# Reshaping a nanobody against an integron cassette protein

The target is a putative bacterial integron gene cassette protein: MQNNDGIGLMNDTKWDELRIAMYEYPQTLMWRTKDIENGYISEWDAEWYYHFRPSLNSYKTIEWVEILIDDEQTKQEIIKILKKIHVPGEVEETIIRVYGYAKDKYVDYI

The starting nanobody is: QVQLVESGGGLVQAGGSLRLSCAASGSISNAKLAGWYRQAPGKQRELVAAILRNGRTYYADSVKGRFTLSRDNAKNTVYLQMNSLKPEDTAVYYCNVRLYRDYWGQGTQVTVSS

Predicted complex (target, then binder):
Amino acid sequence: MQNNDGIGLMNDTKWDELRIAMYEYPQTLMWRTKDIENGYISEWDAEWYYHFRPSLNSYKTIEWVEILIDDEQTKQEIIKILKKIHVPGEVEETIIRVYGYAKDKYVDYI
Amino acid sequence: QVQLVESGGGLVQAGGSLRLSCAASGSISNAKLAGWYRQAPGKQRELVAAILRNGRTYYADSVKGRFTLSRDNAKNTVYLQMNSLKPEDTAVYYCNVRLYRDYWGQGTQVTVSS
């Protein structure tokens, strides 16, 4: 369904692959999300398996997730993982952002 | 297998302080993460503070400047110093240590009266 929330870019399978890959990564990665419906940005969290998994509409409300990465080697490893999953996003100095929706800009694949 | 035992919770007036301790039954020196989550009634469990293997610390915005996380690897213990407590800090606080897998304590109640 399309309203004023933008165009969906992810499906549940890709979100699950990302969640499990981040959970299994040898170092703990911090994450936070922006909600597409109300714009709320969550606090940072480190629990990927239970807290980042869907319950009622959990994946469907993710405008984006930011993954905090402040180490270049880790960043390159995570980029490789995300490329294999084939997710839309951006790589910045200390974060990688993966988009669930394209609201007001073009988003390319990592 | 590791067991975590929290202590130091209780009832305190707003503006007061508490120090939570989490004693692990085994070594936590290689933990990927050691820290504290909290859960207030009707809310999701949220990260309060964490210290990573490389020593970097993270704090929820709502507790920055008031809470201090520390770790004593020799005692296999994680501490949360909570100052300037507010009623909004009322919750069950859970110790979390990630080694090969996640370990959780059973929780300790913190109640801050106005």
């Amino acid at each position: 369904m399309q309203n004023n929330d933008g165009i969906g870019l992810m499906n549940d399978t890709k979100w699950d692959e990302l969640r499990i890959a981040m959970y299994e990564y040898p170092q703990t990665l911090m994450w936070r999300t922006k909600d597409i419906e109300n714009g709320y940005i969550s606090e940072w969290d480190a629990e990927w398996y239970y807290h980042f998994r869907p319950s009622l509409n959990s994946y469907k409300t993710i405008e984006w997730v930011e993954i905090l990465i402040d180490d270049e080697q880790t960043k390159q490893e995570i980029i490789k993982i995300l490329k294999k999953i084939h997710v839309p996003g951006e790589v910045e100095e200390t974060i990688i952002r993966v988009y669930g929706y394209a609201k007001d800009k073009y988003v390319d694949y990592i | 297998q590791v067991q975590l035992v929290e202590s130091g919770g209780g009832l305190v007036q707003a503006g007061g302080s508490l120090r939570l301790s989490c004693a692990a039954s085994g070594s936590i020196s290689n933990a990927k993460l050691a820290g504290w989550y909290r859960q207030a009634p009707g809310k999701q469990r949220e990260l309060v503070a964490a210290i990573l293997r490389n020593g970097r610390t993270y704090y929820a915005d709502s507790v920055k400047g008031r809470f201090t996380l520390s770790r004593d690897n020799a005692k296999n213990t994680v501490y949360l110093q909570m100052n300037s407590l507010k009623p909004e800090d009322t919750a069950v606080y859970y110790c979390n240590v990630r080694l090969y897998r996640d370990y959780w304590g059973q929780g300790t109640q913190v109640t801050v009266s106005s």

The site consists mostly of target loops. Nanobody CDR1 and CDR2 meet target Pro26, Thr28, Met30, Leu68 and Asp70, while the framework meets target Asp45, Ala46, Glu47 and His51.

All structures and binding effects here are computed, not measured. Numbering runs sequentially along each chain, without an antibody scheme. Each variant swaps nanobody residues in the baseline, the best design so far.

## Tyrosine 58 to threonine

For this variant, the predicted strength of binding shrinks sharply. In CDR2, Tyr58 rests against target Met30 and Leu68. Threonine is probably too short to cover this hydrophobic patch, and no reliable pose emerges.

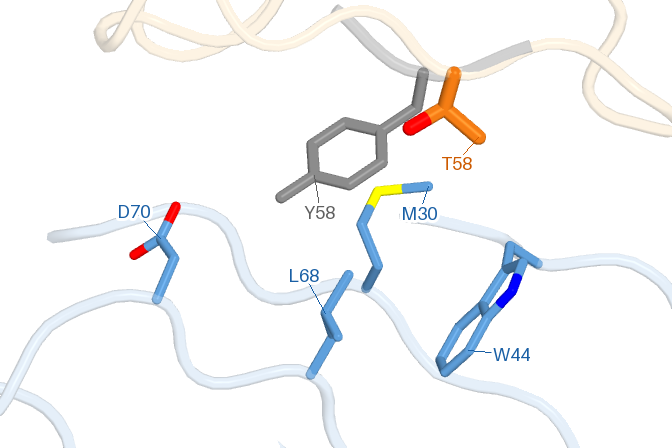
Tyrosine 58 to threonine near target Met30 and Leu68, with the old side chain gray, the new one orange and target residues blue. The close-ups each come from a single predicted structure, whose polar contacts are dashed; the text counts only contacts that most of the models share.

## Leucine 33 to serine, arginine 101 to glutamate

Modelled recognition of the target is better, and this variant becomes the baseline. In CDR1, Ser33 keeps leucine's contact with target Thr28 and adds a hydrogen bond, a natural pairing of hydroxyl side chains. Position 101 in CDR3 makes no lasting contact either way. Serine offers the clearer explanation, but neither swap is tested alone.

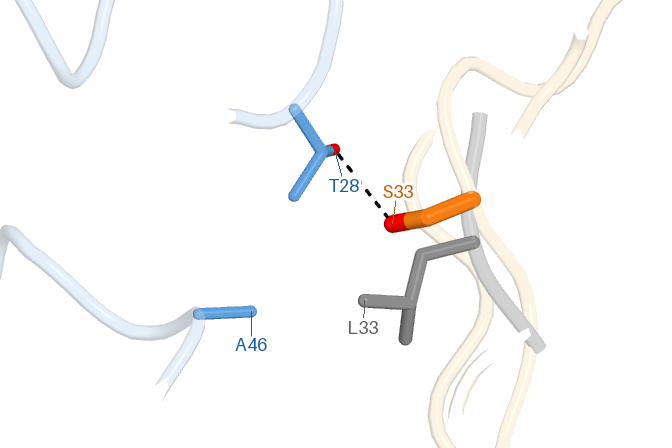
Leucine 33 to serine near target Thr28 and Ala46.

## Aspartate 102 to threonine

This variant's predicted affinity increases, making it the baseline. Asp102 in CDR3 holds a negative charge near target Glu47. Neutral threonine removes that likely repulsion, hydrogen-bonds to target Tyr23 and lies against target Tyr50.

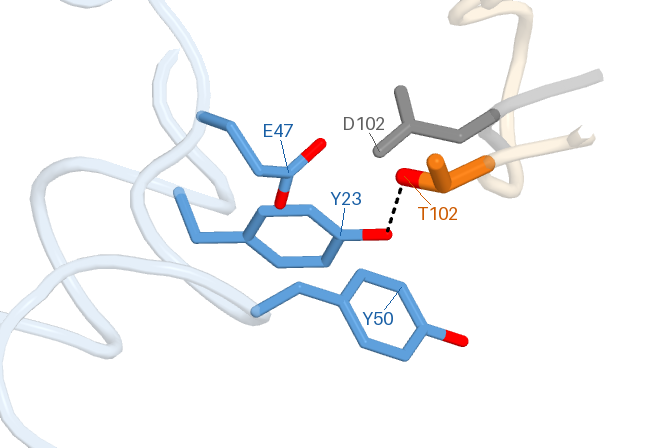
Aspartate 102 to threonine among target Tyr23, Glu47 and Tyr50.

## Asparagine 54 to leucine, threonine 102 to glutamate

The variant's modelled grip loosens greatly. Glu102 gives up threonine's contacts with target Tyr23 and Tyr50 and returns a negative charge beside target Glu47. That is the likelier cause, since position 54 in CDR2 loses only a glancing touch on target Gln27.

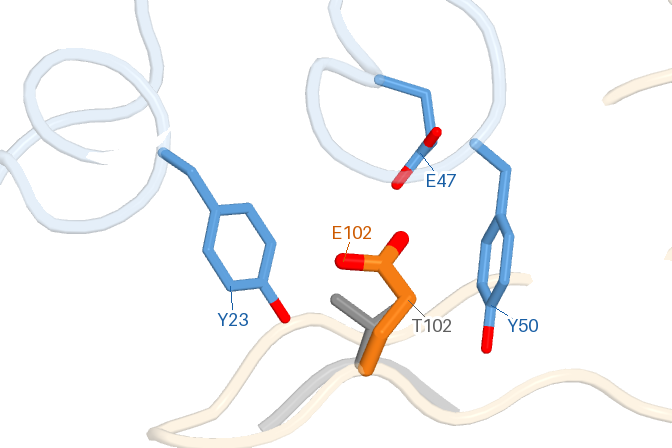
Threonine 102 to glutamate among target Tyr23, Glu47 and Tyr50.

## Asparagine 96 to arginine, arginine 98 to isoleucine

In the prediction, these CDR3 swaps appear to compromise binding severely. Asn96 only brushes target Glu47, whereas Arg96 forms a salt bridge with it and bonds to the backbone of target Ala46. However, Ile98 loses arginine's packing and backbone hydrogen bond at target Tyr23, which may outweigh those gains.

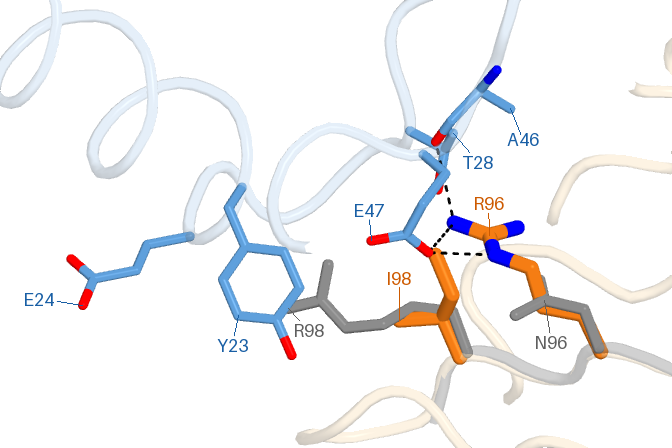
Asparagine 96 to arginine and arginine 98 to isoleucine near target Tyr23, Ala46 and Glu47.

## Lysine 32 to asparagine, arginine 98 to serine

The computed strength of binding falls steeply, with no dependable pose. In the baseline, Lys32 bonds to the backbone of target Tyr25 and leans on target Pro26, while Arg98 holds target Tyr23. Both replacements may lack the necessary reach.

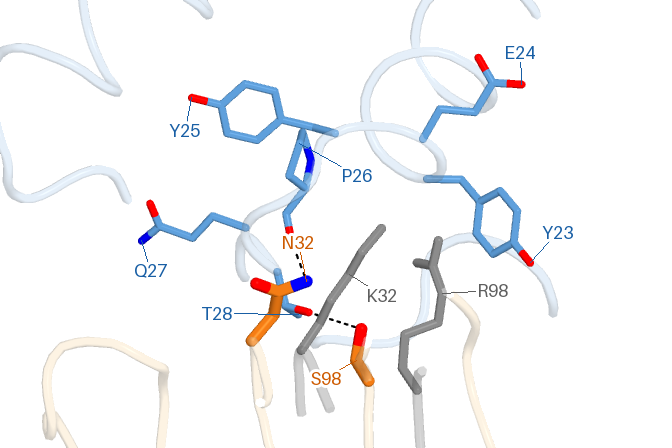
Lysine 32 to asparagine and arginine 98 to serine along target Tyr23 to Thr28.

## Serine 33 to lysine, asparagine 96 to threonine

Predicted recognition is much poorer, and the binding pose is uncertain. Long, charged lysine may fit badly where Ser33 bonds to target Thr28. Asn96 has little contact to lose, although its swap could also contribute.

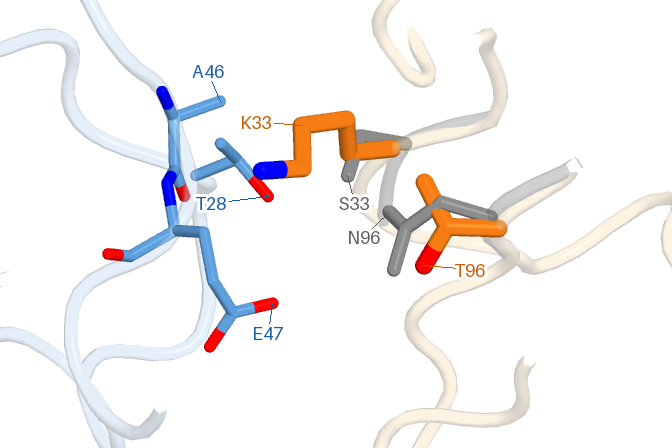
Serine 33 to lysine and asparagine 96 to threonine, laid onto the earlier pose near target Thr28 and Glu47.

## Leucine 52 to isoleucine, arginine 56 to lysine

The variant's expected affinity is roughly maintained, so the baseline stays. Both CDR2 swaps conserve chemistry: Ile52 still sits against target Thr28, and Lys56 keeps the salt bridge to target Asp70. Nanobody Tyr58 loses contact with target Leu68 at no evident cost.

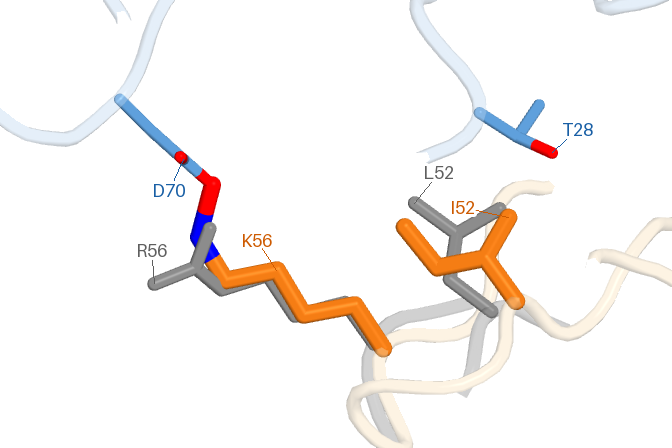
Leucine 52 to isoleucine and arginine 56 to lysine beside target Thr28 and Asp70.

## Leucine 52 to glutamine, tyrosine 58 to phenylalanine

The predicted grip loosens. Gln52 trades nonpolar packing on target Thr28 for a hydrogen bond to its backbone, and Phe58 keeps target Met30 but loses Leu68. Because the previous variant tolerates losing Leu68, the polar swap at 52 is the stronger suspect, though it is not isolated.

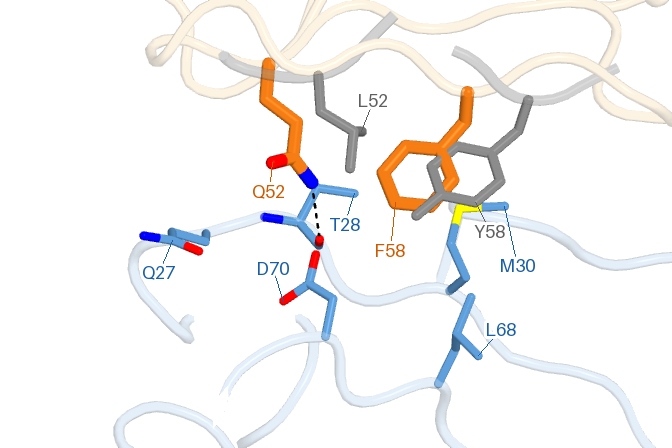
Leucine 52 to glutamine and tyrosine 58 to phenylalanine near target Thr28, Met30 and Leu68.

## Arginine 53 to lysine, arginine 98 to tyrosine

These swaps appear to weaken modelled binding. Tyr98 preserves arginine's contacts with target Tyr23, but nanobody Thr102 loses its hydrogen bond there, and Lys53 loses a faint touch on target Pro26. The ring's bulk or missing positive charge may matter, but the contacts do not settle the cause.

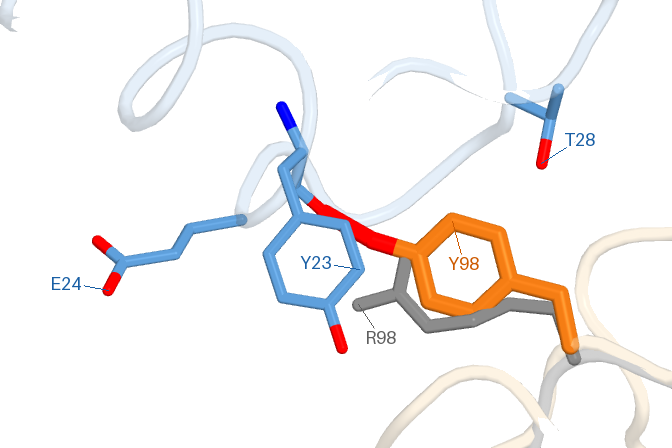
Arginine 98 to tyrosine near target Tyr23, Glu24 and Thr28.

## Arginine 98 to lysine, glutamate 101 to valine

The predicted strength of binding grows, and this variant becomes the baseline. Lys98 keeps the packing and backbone bond at target Tyr23, and nanobody Thr102 now presses against that residue too. Val101, like glutamate, only grazes it. Shedding a negative charge near an acidic surface may help, but the swaps' contributions cannot be separated.

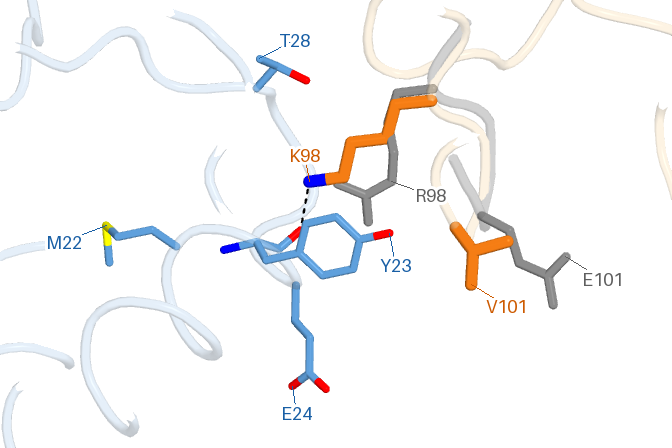
Arginine 98 to lysine and glutamate 101 to valine near target Met22, Tyr23 and Glu24.

## Arginine 56 to tyrosine

Modelled recognition is essentially intact, and the baseline stays. Tyr56 abandons the salt bridge to target Asp70 and only skims target Met30. The bridge therefore seems dispensable, perhaps because water competes for these charges.

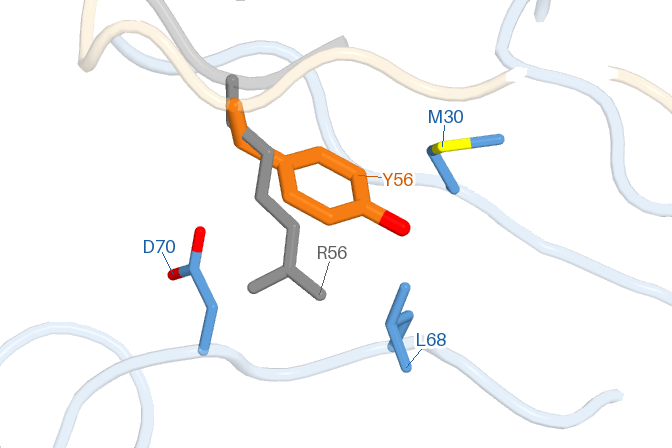
Arginine 56 to tyrosine near target Met30, Leu68 and Asp70.

## Lysine 98 to leucine

The variant's computed affinity decreases. Leucine still contacts target Tyr23, but its side chain cannot hydrogen-bond to the backbone. Nanobody Lys32 picks up such a bond, while Thr102 loses its packing on target Tyr23. This single swap suggests that lysine's charged, bond-donating tip matters.

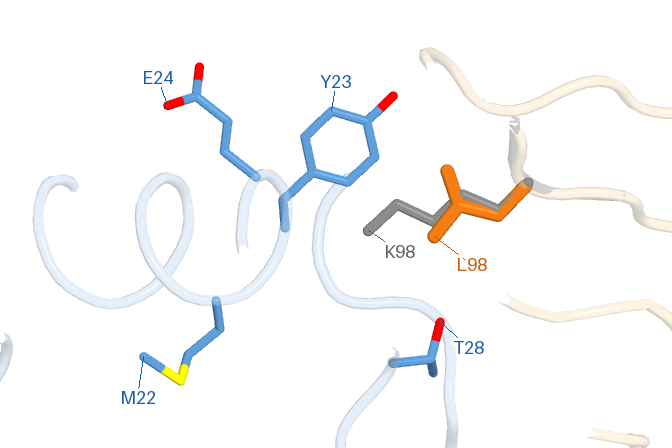
Lysine 98 to leucine near target Met22, Tyr23 and Glu24.

## Lysine 98 to glutamate, valine 101 to isoleucine

The variant's expected grip slackens. Glu98 loses lysine's hold on target Tyr23 and brings a negative charge near target Glu47, while nanobody Thr102 loses its bond to target Tyr23. Ile101 stays as peripheral as valine, so the charge reversal is the likelier cause.

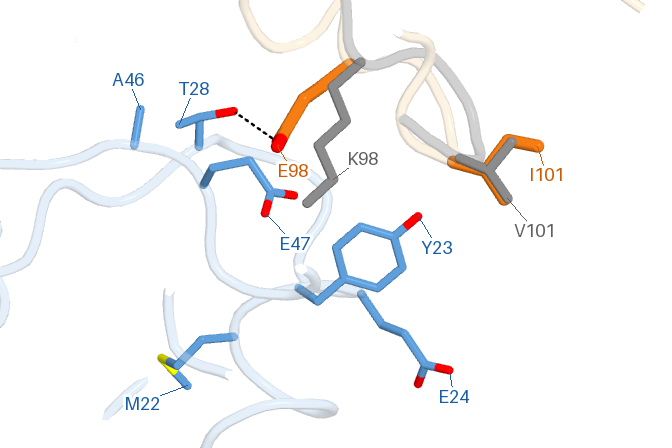
Lysine 98 to glutamate and valine 101 to isoleucine near target Tyr23 and Glu47.

## Lysine 98 to isoleucine, threonine 102 to histidine

This pair appears to compromise predicted binding heavily. Ile98 again fails to engage target Tyr23. His102 bonds to target Glu47, as threonine does in this baseline, but loses the hydrogen bonds to target Tyr23 and the packing on target Tyr50. Either swap could account for the decline.

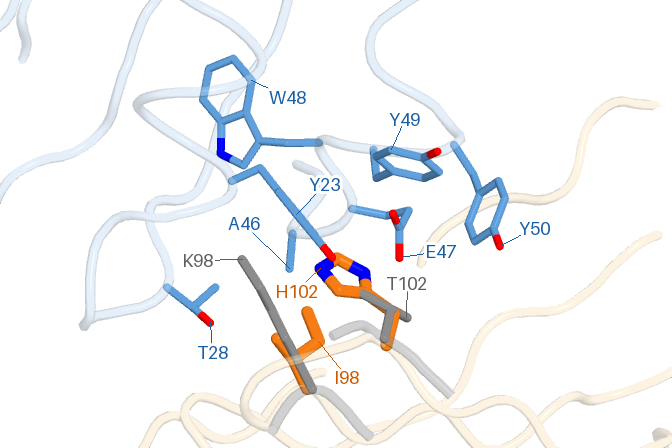
Lysine 98 to isoleucine and threonine 102 to histidine among target Tyr23, Glu47 and Tyr50.

## Leucine 52 to serine

The modelled strength of binding shrinks markedly. Serine scarcely reaches target Thr28, and nanobody Lys32 and Arg53 lose their backbone bonds to target Tyr25 and Pro26, respectively. Leucine's nonpolar bulk probably helps seat CDR1 and CDR2 against this loop.

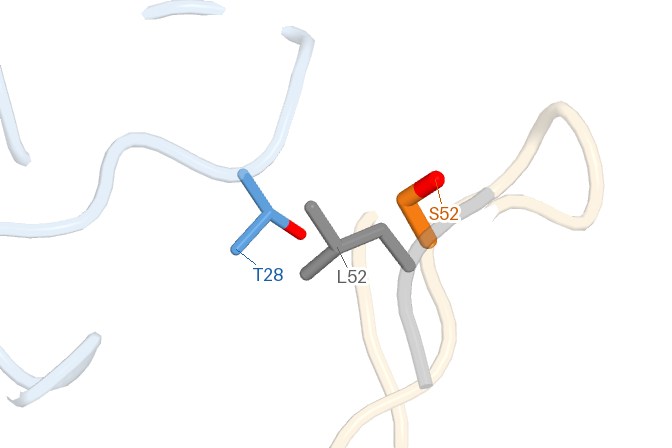
Leucine 52 to serine beside target Thr28.

## Arginine 56 to threonine, tyrosine 58 to glutamate

Computed recognition is far poorer, with no trustworthy pose. Losing Arg56's bridge to target Asp70 is tolerated with tyrosine at 56, so suspicion falls on Glu58. It puts a charge where a ring covered hydrophobic target Met30 and Leu68.

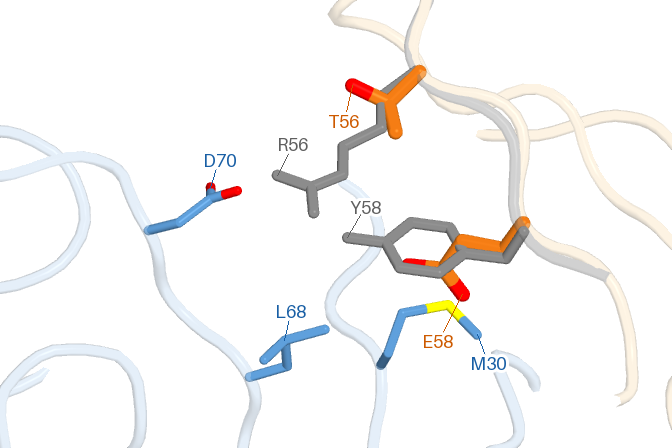
Arginine 56 to threonine and tyrosine 58 to glutamate, laid onto the earlier pose near target Met30, Leu68 and Asp70.

## Arginine 56 to asparagine, asparagine 96 to arginine

The variant's predicted affinity is about unchanged, and the baseline stays. Asn56 gives up the bridge to target Asp70. Arg96 again bridges to target Glu47 and bonds to the Ala46 backbone, but nanobody Tyr37, Leu47 and Thr102 each lose some packing, so gains and losses may cancel. That Arg96 is tolerated here points to Ile98 as the liability in their earlier pairing.

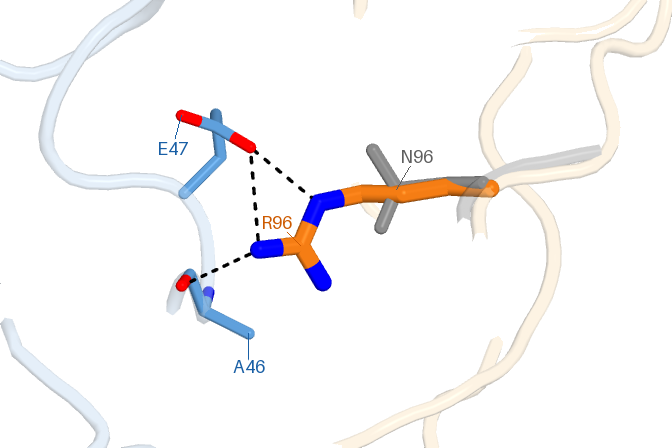
Asparagine 96 to arginine beside target Ala46 and Glu47.

## The final design

The best design overall is: QVQLVESGGGLVQAGGSLRLSCAASGSISNAKSAGWYRQAPGKQRELVAAILRNGRTYYADSVKGRFTLSRDNAKNTVYLQMNSLKPEDTAVYYCNVKLYVTYWGQGTQVTVSS

It carries leucine 33 to serine, arginine 98 to lysine, arginine 101 to valine (by way of glutamate) and aspartate 102 to threonine. It is predicted to bind far better than the starting nanobody, with a confidently modelled interface.

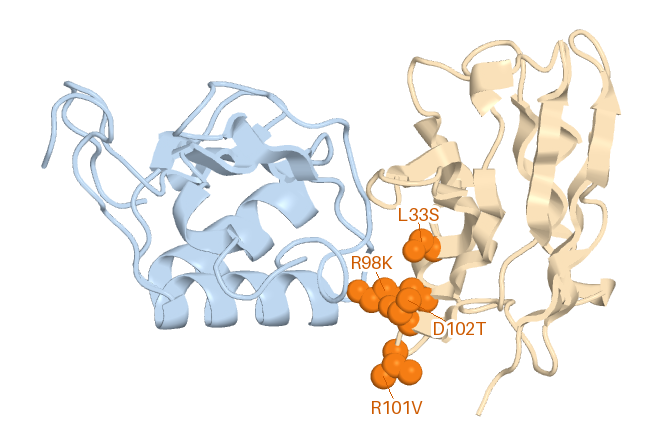
The final complex, with the target pale blue, the nanobody pale orange and side chains that differ from the start as orange spheres.

## What this target wants

Around target Tyr23, the predictions favor a long, positive hydrogen-bond donor at nanobody position 98 and a small, neutral threonine at 102, which also reaches target Glu47 and Tyr50. Along target Glu24 to Thr28, the favored design uses Lys32 and Arg53 to bond to the backbone, Ser33 as a small polar partner, and a bulky aliphatic residue at 52. Position 58 appears to need an aromatic ring over target Met30, preferably tyrosine.

Framework Tyr37, Arg45, Leu47 and Trp104 cover target Asp45 to Glu47, Tyr50 and His51, although no swap tests them. Position 56 is permissive, and salt bridges from 56 or 96 bring no clear predicted gain.

The predictions argue against acidic residues at 98 or 102 near target Glu47, nonpolar residues at 98, and small or strongly polar replacements at 52 and 58.